Scientist: The target is a ricin B lectin domain-containing protein from Streptosporangiaceae, possibly just one domain of it.

Target sequence: MRTAKWLAAVAAGMTLTVTAAPAQAALAPGQVASWATGKCMAIGNSSTANGAAVIQWDCLTSSPGQFWHLRVGRIHSYTVEVVNDHSGLCLAVANGSTDNGAKLIQWTCNGHESQQWERRDETFFNSGSGKCAALPNSTSANGAQLIQWTCNDSYGQMWDL

Starting minibinder: MTERERHKREANKRTRKALRRLRAEGRITLAESAAEYKRIRAEIDRLPTNAEIDRRVEELEAQ

Here is the predicted structure of the unmutated complex.
Amino acid sequence: MRTAKWLAAVAAGMTLTVTAAPAQAALAPGQVASWATGKCMAIGNSSTANGAAVIQWDCLTSSPGQFWHLRVGRIHSYTVEVVNDHSGLCLAVANGSTDNGAKLIQWTCNGHESQQWERRDETFFNSGSGKCAALPNSTSANGAQLIQWTCNDSYGQMWDL
Amino acid sequence: MTERERHKREANKRTRKALRRLRAEGRITLAESAAEYKRIRAEIDRLPTNAEIDRRVEELEAQ
Repeated sequence: MRTAKWLAAVAAGMTLTVTAAPAQAALAPGQVASWATGKCMAIGNSSTANGAAVIQWDCLTSSPGQFWHLRVGRIHSYTVEVVNDHSGLCLAVANGSTDNGAKLIQWTCNGHESQQWERRDETFFNSGSGKCAALPNSTSANGAQLIQWTCNDSYGQMWDL
Repeated sequence: MTERERHKREANKRTRKALRRLRAEGRITLAESAAEYKRIRAEIDRLPTNAEIDRRVEELEAQ
């Protein structure tokens, strides 16, 4: 398994274990990764339950709870729903809160503004609150639940897909 | 937002695009691209002129 030495090879413009899965080179279609950590937006244990926490976790193509699609224009022409492919549920702000720090969950897609997002640059801007999907304190921990926070251009609010 | 802040935001956007390309080419991993983005973004924040910022981003784009 090539880890630190591979990083050095990339810096030079190219071009090398048993228990570790290979580092994922590219984001698989449907995965949503943080620019802060390179980890994926996920539902723990691939839960299909309403209210399950949306967390960051190491990107694993074997985890169905890490696959999402954007459903465009269903409620407003300028918003998307962020739909979990496994559960069929929507990325939502818990209780429709407009507060900083409010938790992100999956919930039955019901058309509420708390489930309407604008893809602004690399951010997910919530139409209900005017805030951005974020990692709390830009943490790298597996299992950290996503929150909403005042949009501030930090890399913890930037999502690659 | 100032013109300089706008320029840095555009530079950061170009940086992310270049890192996506390197990932697609198999030259870096997801974790490596996130680490590189943070490193390059901090470097851009320290550069005193837009011309220096542009040279740094162009160097990455040429890799």

Colleague: All structures and effects on binding here are a model's predictions, presumably reasonable but not measured.

Scientist: In the first trial, do the binder substitutions K13D, R16L and I28W tighten or loosen the modelled complex?

Colleague: They loosen it greatly, leaving no reliable pose. In the starting binder, Arg16 on helix 1 packs against the target's Trp35 and Glu122 and forms salt bridges with Asp121 and Glu122. Leucine cannot pair with those acids, and aspartate at 13 may repel Asp121. The loop residue Ile28 only grazes the target's Ala25, so tryptophan's role is unclear.

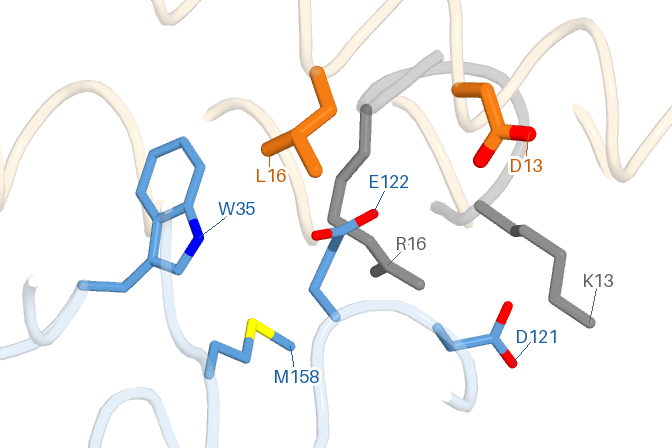
R16L and K13D near target Trp35, Asp121 and Glu122, with old side chains gray, new ones orange and target residues blue. Here and below, any dashes link polar atoms that lie close in one sampled model; the text follows the consensus of the predictions, so the two can differ.

Scientist: Is L30R with A34T a predicted gain, loss or neutral change?

Colleague: A large loss. The binder's Leu30, on helix 2, makes a backbone hydrogen bond with the target's Gln24 and packs against Gln24, Ala26, Leu27 and Cys59. Arginine keeps only Leu27 and adds Ala33, while Thr34 merely brushes the target's Thr37, where alanine packed. The binder's Leu19 also leaves target Trp35. Both larger side chains may seat the helix poorly.

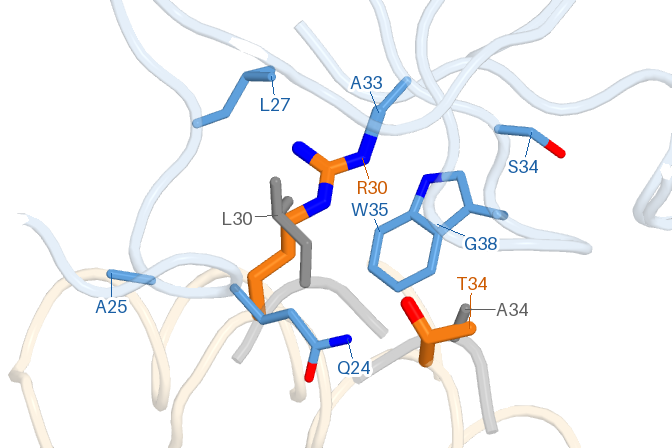
L30R and A34T with target Gln24, Leu27, Ala33 and Trp35.

Scientist: What happens to binding when the binder carries L30R and S33A?

Colleague: It probably deteriorates sharply. Position 33 on helix 2 hardly touches the target's Trp35 either way. Arg30 abandons leucine's contacts and reaches the target's Asp160, the pose shifts, and the binder's Arg20 loses its own salt bridge to that acid. The new charge pair apparently cannot compensate.

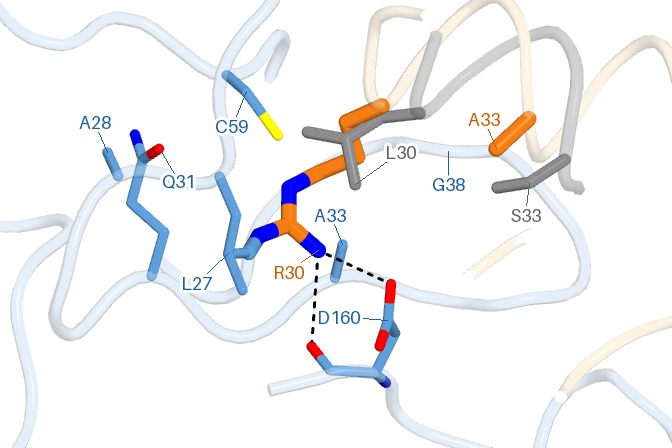
L30R and S33A with target Leu27, Cys59 and Asp160.

Scientist: After K13R and I28V, how well does it bind?

Colleague: Probably far less well. Arg13 packs against the target's Asp121, and Val28 loses isoleucine's faint contact. The pose shifts, and although it picks up other contacts, the binder's Leu30, Ala34 and Lys38 lose their hold on target Cys59, Thr37 and Ala36, respectively. The contacts don't explain why such mild substitutions move it.

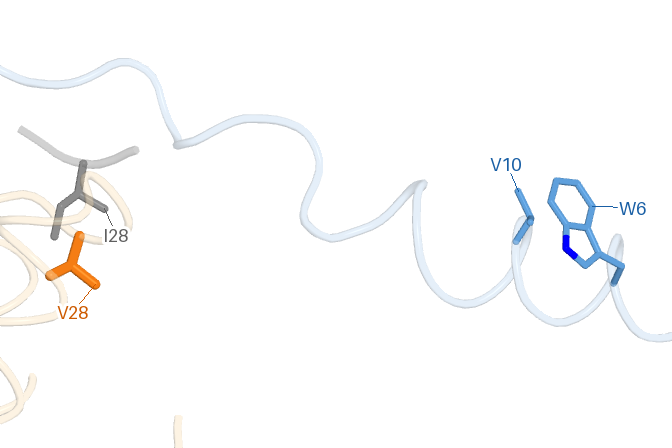
I28V with target Trp6 and Val10.

Scientist: Does a variant with K13R, I28R and A34T retain, exceed or fall short of the current lead's predicted binding?

Colleague: It falls far short, with no dependable pose. Threonine may crowd the target's Thr37, where Ala34 fits, and arginine puts a charge in place of a hydrophobic loop residue. Each position has already changed in an unsuccessful variant, so none can be singled out.

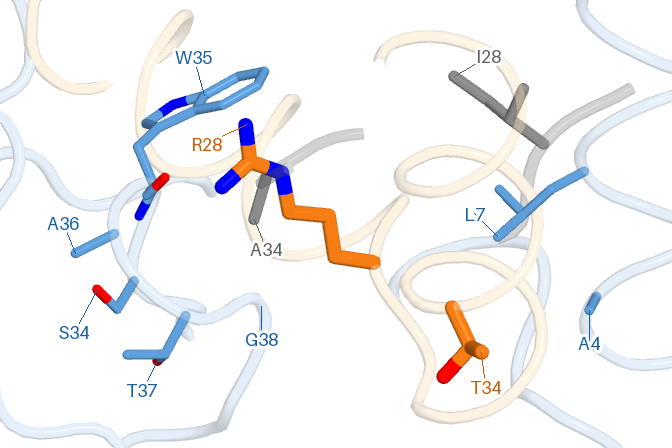
A34T and I28R, overlaid on the earlier design, with target Leu7, Trp35 and Thr37.

Scientist: Do L30M, E32I and Y37F tighten or loosen the modelled complex?

Colleague: They loosen it severely, and no pose is convincing. On helix 2, Glu32 has no steady target contact, while Tyr37 packs against the target's Trp35, Tyr155 and Met158. Phenylalanine removes only a hydroxyl, and methionine keeps position 30 hydrophobic. Leucine's branched shape may matter, but that is a guess.

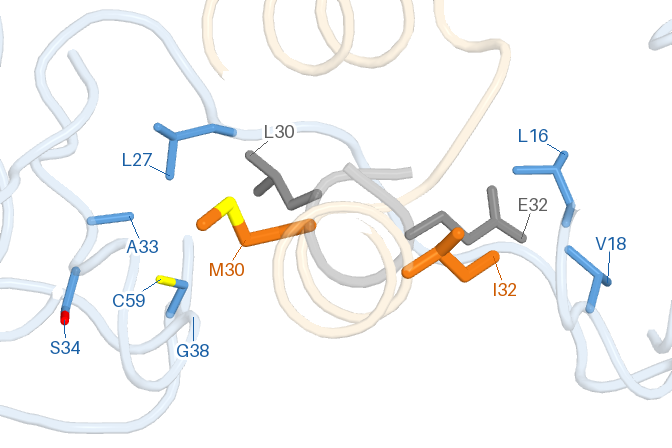
L30M and E32I with target Val18, Leu27 and Cys59.

Scientist: How would you label L30K with R41M: gain, loss or neutral?

Colleague: A large predicted loss, without a credible pose. Arg41 on helix 2 forms a salt bridge and a hydrogen bond with the target's Asp153 and packs on Tyr155. Methionine could pack but cannot replace those polar bonds, while lysine brings charge to Leu30's largely nonpolar contacts. Both ends of this contact surface may suffer.

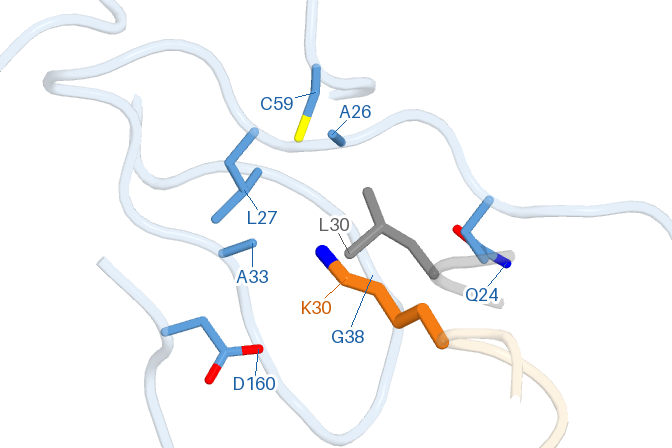
L30K with target Gln24, Ala26, Leu27 and Cys59.

Scientist: What happens to binding with K13R and T29I?

Colleague: It probably deteriorates badly; the model finds no settled pose. The loop residue Thr29 packs on the target's Ala23. Threonine just before a helix often caps it, which isoleucine cannot do. However, every variant carrying Arg13 has also fared poorly.

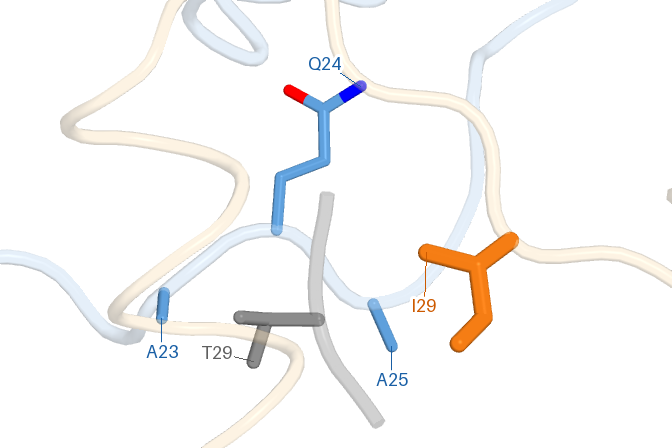
T29I, overlaid on the earlier design, with target Ala23, Gln24 and Ala25.

Scientist: After R27Q and E32Q, how well does it bind?

Colleague: Probably about as well as before. Neither loop position 27 nor helix position 32 contacts the target steadily, before or after, which may be why glutamine is tolerated. Elsewhere, the binder's Leu30 gains packing on target Ala33 and Gly38, while its Arg20 leaves Trp35. The starting design remains the current lead.

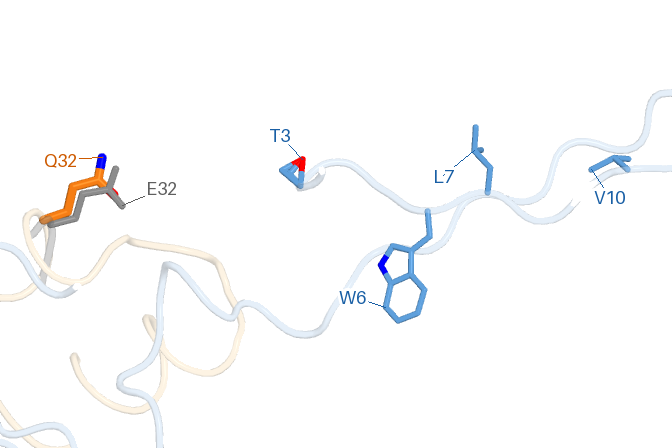
E32Q with target Thr3, Trp6, Leu7 and Val10.

Scientist: Does R16K with Y37A and K38Q retain, exceed or fall short of the current lead's binding?

Colleague: It exceeds it in the prediction, and all three carry forward. Lys16 keeps the target's Trp35 and Glu122 but loses the Asp121 bridge. Ala37 gives up Met158 yet still packs on Trp35 and Tyr155. Gln38, on helix 2, preserves lysine's hydrogen bond to the Ala36 backbone and its Tyr155 contact, and adds packing on Ala36. The binder's Arg41 loses its salt bridge. Perhaps removing tyrosine's bulk lets the helix settle against the target's aromatic rings, though no substitution is isolated.

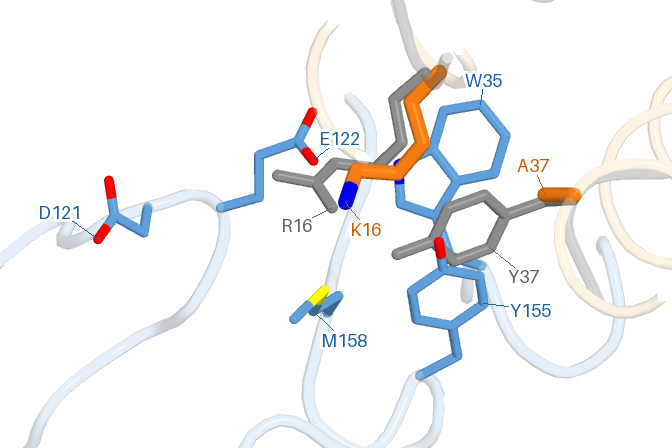
R16K and Y37A with target Trp35, Glu122, Tyr155 and Met158.

Scientist: Do R9V, K13E and E32D tighten or loosen that modelled complex?

Colleague: They loosen it drastically, leaving the pose uncertain. In the current lead, Arg9 and Lys13 on helix 1 form salt bridges with the target's Asp153 and Asp121, respectively. Valine removes one pairing and glutamate likely turns the other into repulsion. That seems a stronger explanation than shortening Glu32, which has no steady contact.

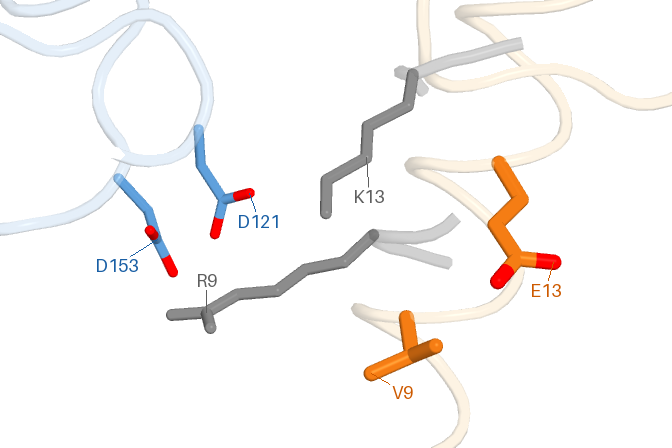
R9V and K13E, overlaid on the earlier design, with target Asp121 and Asp153.

Scientist: Gain, loss or neutral for K16E, L30S and E32F?

Colleague: A large predicted loss, with no trustworthy pose. Glu16 would face the target's Glu122 with a like charge, and serine is probably too small to reproduce leucine's packing on target Leu27 and Cys59. Phe32 adds a hydrophobic ring where there was no steady contact.

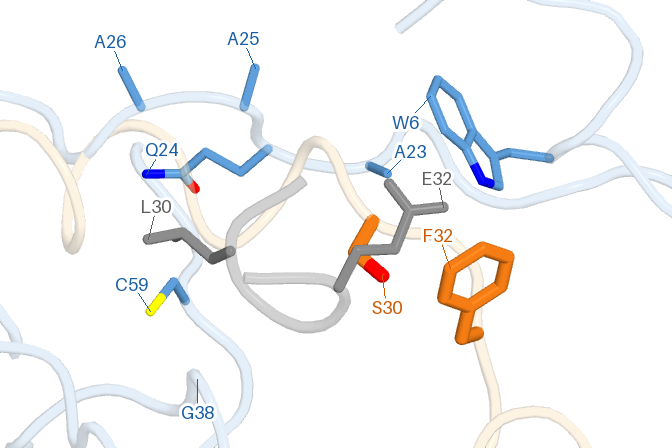
L30S and E32F, overlaid on the earlier design, with target Trp6, Gln24 and Cys59.

Scientist: What happens to binding with K16R and Q38L?

Colleague: It probably improves, and this becomes the current lead, keeping Ala37. Arg16 retains the target's Trp35 and Glu122 and now also packs against and hydrogen-bonds to Tyr155, a contact it lacked when the binder had Tyr37. Leu38 loses the hydrogen bond to target Ala36 but still packs on Ala36 and Tyr155, nonpolar surfaces that should suit it. Either substitution could account for the gain.

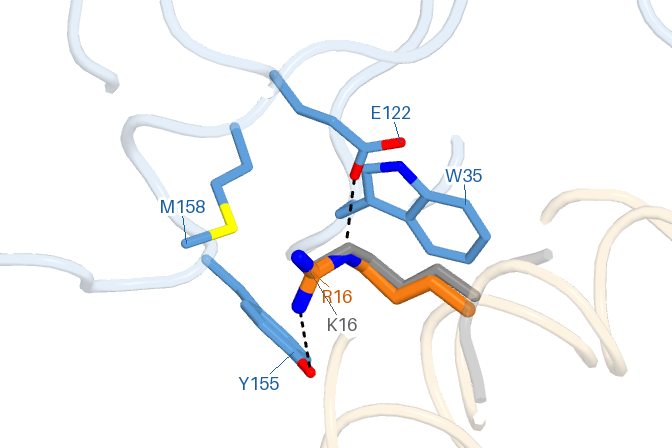
K16R with target Trp35, Glu122, Tyr155 and Met158.

Scientist: After L30R and L38R, how well does it bind?

Colleague: Probably less well. Arg38 keeps the packing and restores the hydrogen bond to the target's Ala36. Arg30 again trades leucine's contacts for target Ala33 and Asp160, and the binder's Arg23 stops packing on target Ala25. Position 30 is the likelier cause, since the added polar bonds come at the expense of its original anchor.

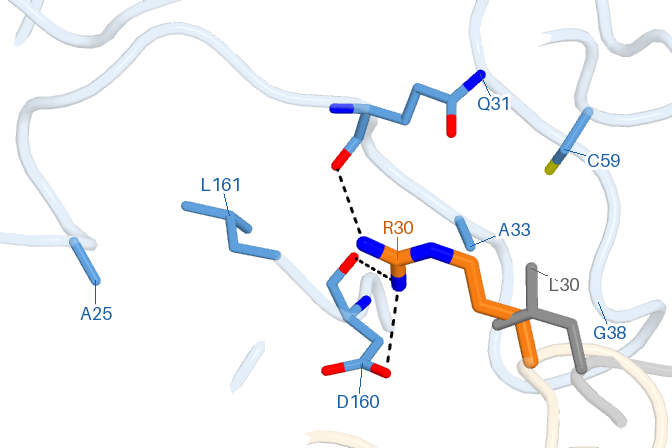
L30R with target Ala25, Ala33, Cys59 and Asp160.

Scientist: Does I28M with T29Q retain, exceed or fall short of the current lead's predicted binding?

Colleague: It falls far short, and the binder has no reliable placement. Ile28 and Thr29 have only modest contacts, with the target's Ala25 and Ala23. Replacing both branched side chains with flexible ones may unsettle the loop that positions Leu30.

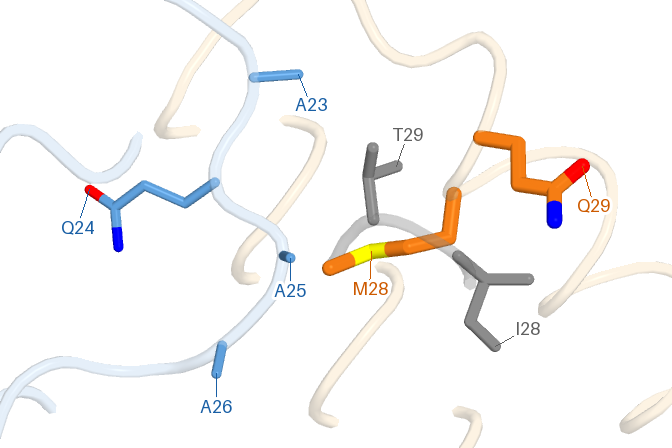
T29Q and I28M, overlaid on the earlier design, with target Ala23, Gln24 and Ala25.

Scientist: Do N12V, L30W and A37I tighten or loosen the modelled complex?

Colleague: They loosen it greatly, with no convincing pose. Asn12 on helix 1 only skims the target's Tyr155. Tryptophan may not fit Leu30's site, and isoleucine may crowd target Trp35 and Tyr155. Tyr37 did allow a pose, so bulk at 37 cannot be the whole explanation.

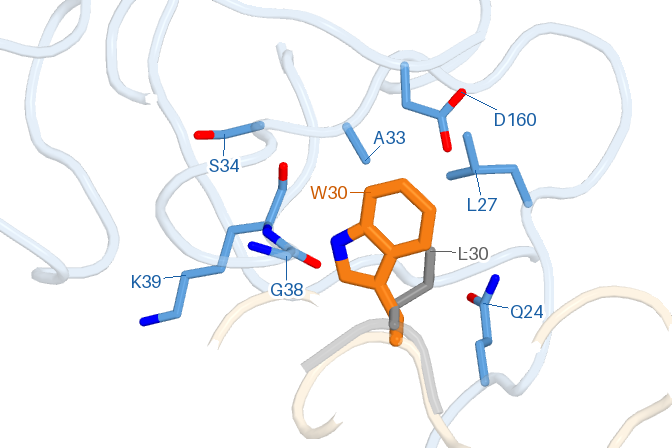
L30W, overlaid on the earlier design, with target Gln24, Leu27 and Ala33.

Scientist: How would you label R23K, L30K and A34M?

Colleague: A large predicted loss, in a different pose. Lys23 on helix 1 keeps arginine's bridge to the target's Asp160 but loses Ala25. Lys30 gives up target Gln24 and Cys59 and hydrogen-bonds to the backbone of Gln31 and Leu161. Met34 leaves target Thr37 for a patch including Leu27, Trp35 and Asp160. Those new contacts may reflect a side chain too long for the original fit.

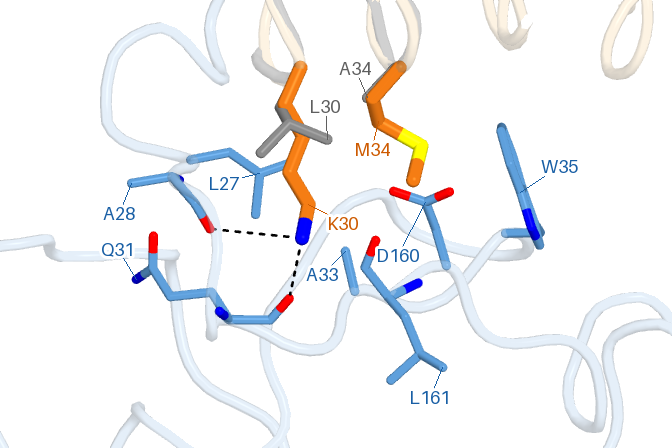
L30K and A34M, with the old binder overlaid, near target Leu27, Gln31, Trp35 and Leu161.

Scientist: What happens to binding with N12Q, R16E and L38F?

Colleague: It probably deteriorates sharply, and no pose is dependable. Glutamate replaces Arg16's attraction to the target's Glu122 with likely repulsion. Gln12 and Phe38 both add bulk near target Tyr155 and may contribute, but the charge reversal is the clearest suspect.

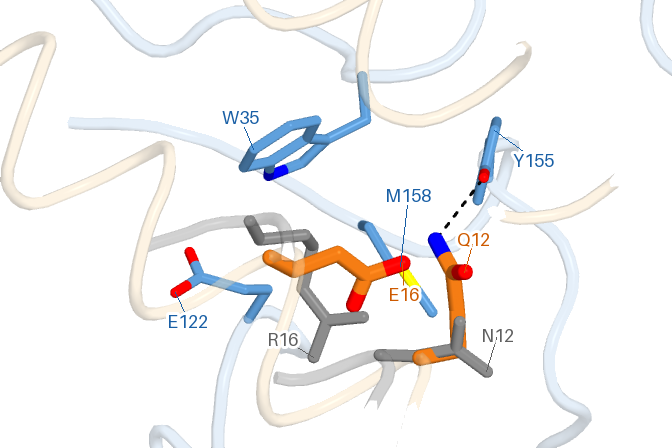
R16E and N12Q with target Trp35, Glu122 and Tyr155.

Scientist: Which design is best overall?

Colleague: The one from trial 13, with a confidently modelled interface and far better predicted binding than the start. Since position 16 returns to arginine, its net substitutions are just Y37A and K38L.

Final binder: MTERERHKREANKRTRKALRRLRAEGRITLAESAAEALRIRAEIDRLPTNAEIDRRVEELEAQ

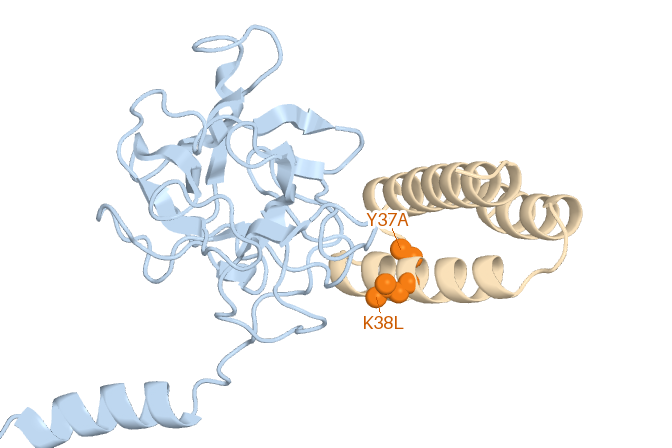
The final complex, with the target pale blue, the binder pale orange and side chains differing from the start as orange spheres.

Scientist: What does this target want from a binder?

Colleague: The predictions favor a positive helix 1 facing the target's acidic loops: Arg9 with Asp153, Lys13 with Asp121, Arg16 with Glu122, Arg20 with Glu122 and Asp160, and Arg23 with Asp160. Lysine is also tolerated at 16. The binder's Arg16 and Leu19 pack against target Trp35.

On helix 2, they favor Leu30 against the target's Gln24, Ala26, Leu27 and Cys59, and a small Ala34 against Thr37. The binder's Ala37 and Leu38 together provide nonpolar packing around target Trp35, Ala36 and Tyr155, while its Arg41 hydrogen-bonds to the Asp153 backbone. Binder positions 27 and 32 accept glutamine.

They argue against acids at binder positions 13 and 16, replacing Leu30, enlarging Ala34, and altering the Ile28–Thr29 loop. Because every trial combines substitutions, each single-position preference remains an inference.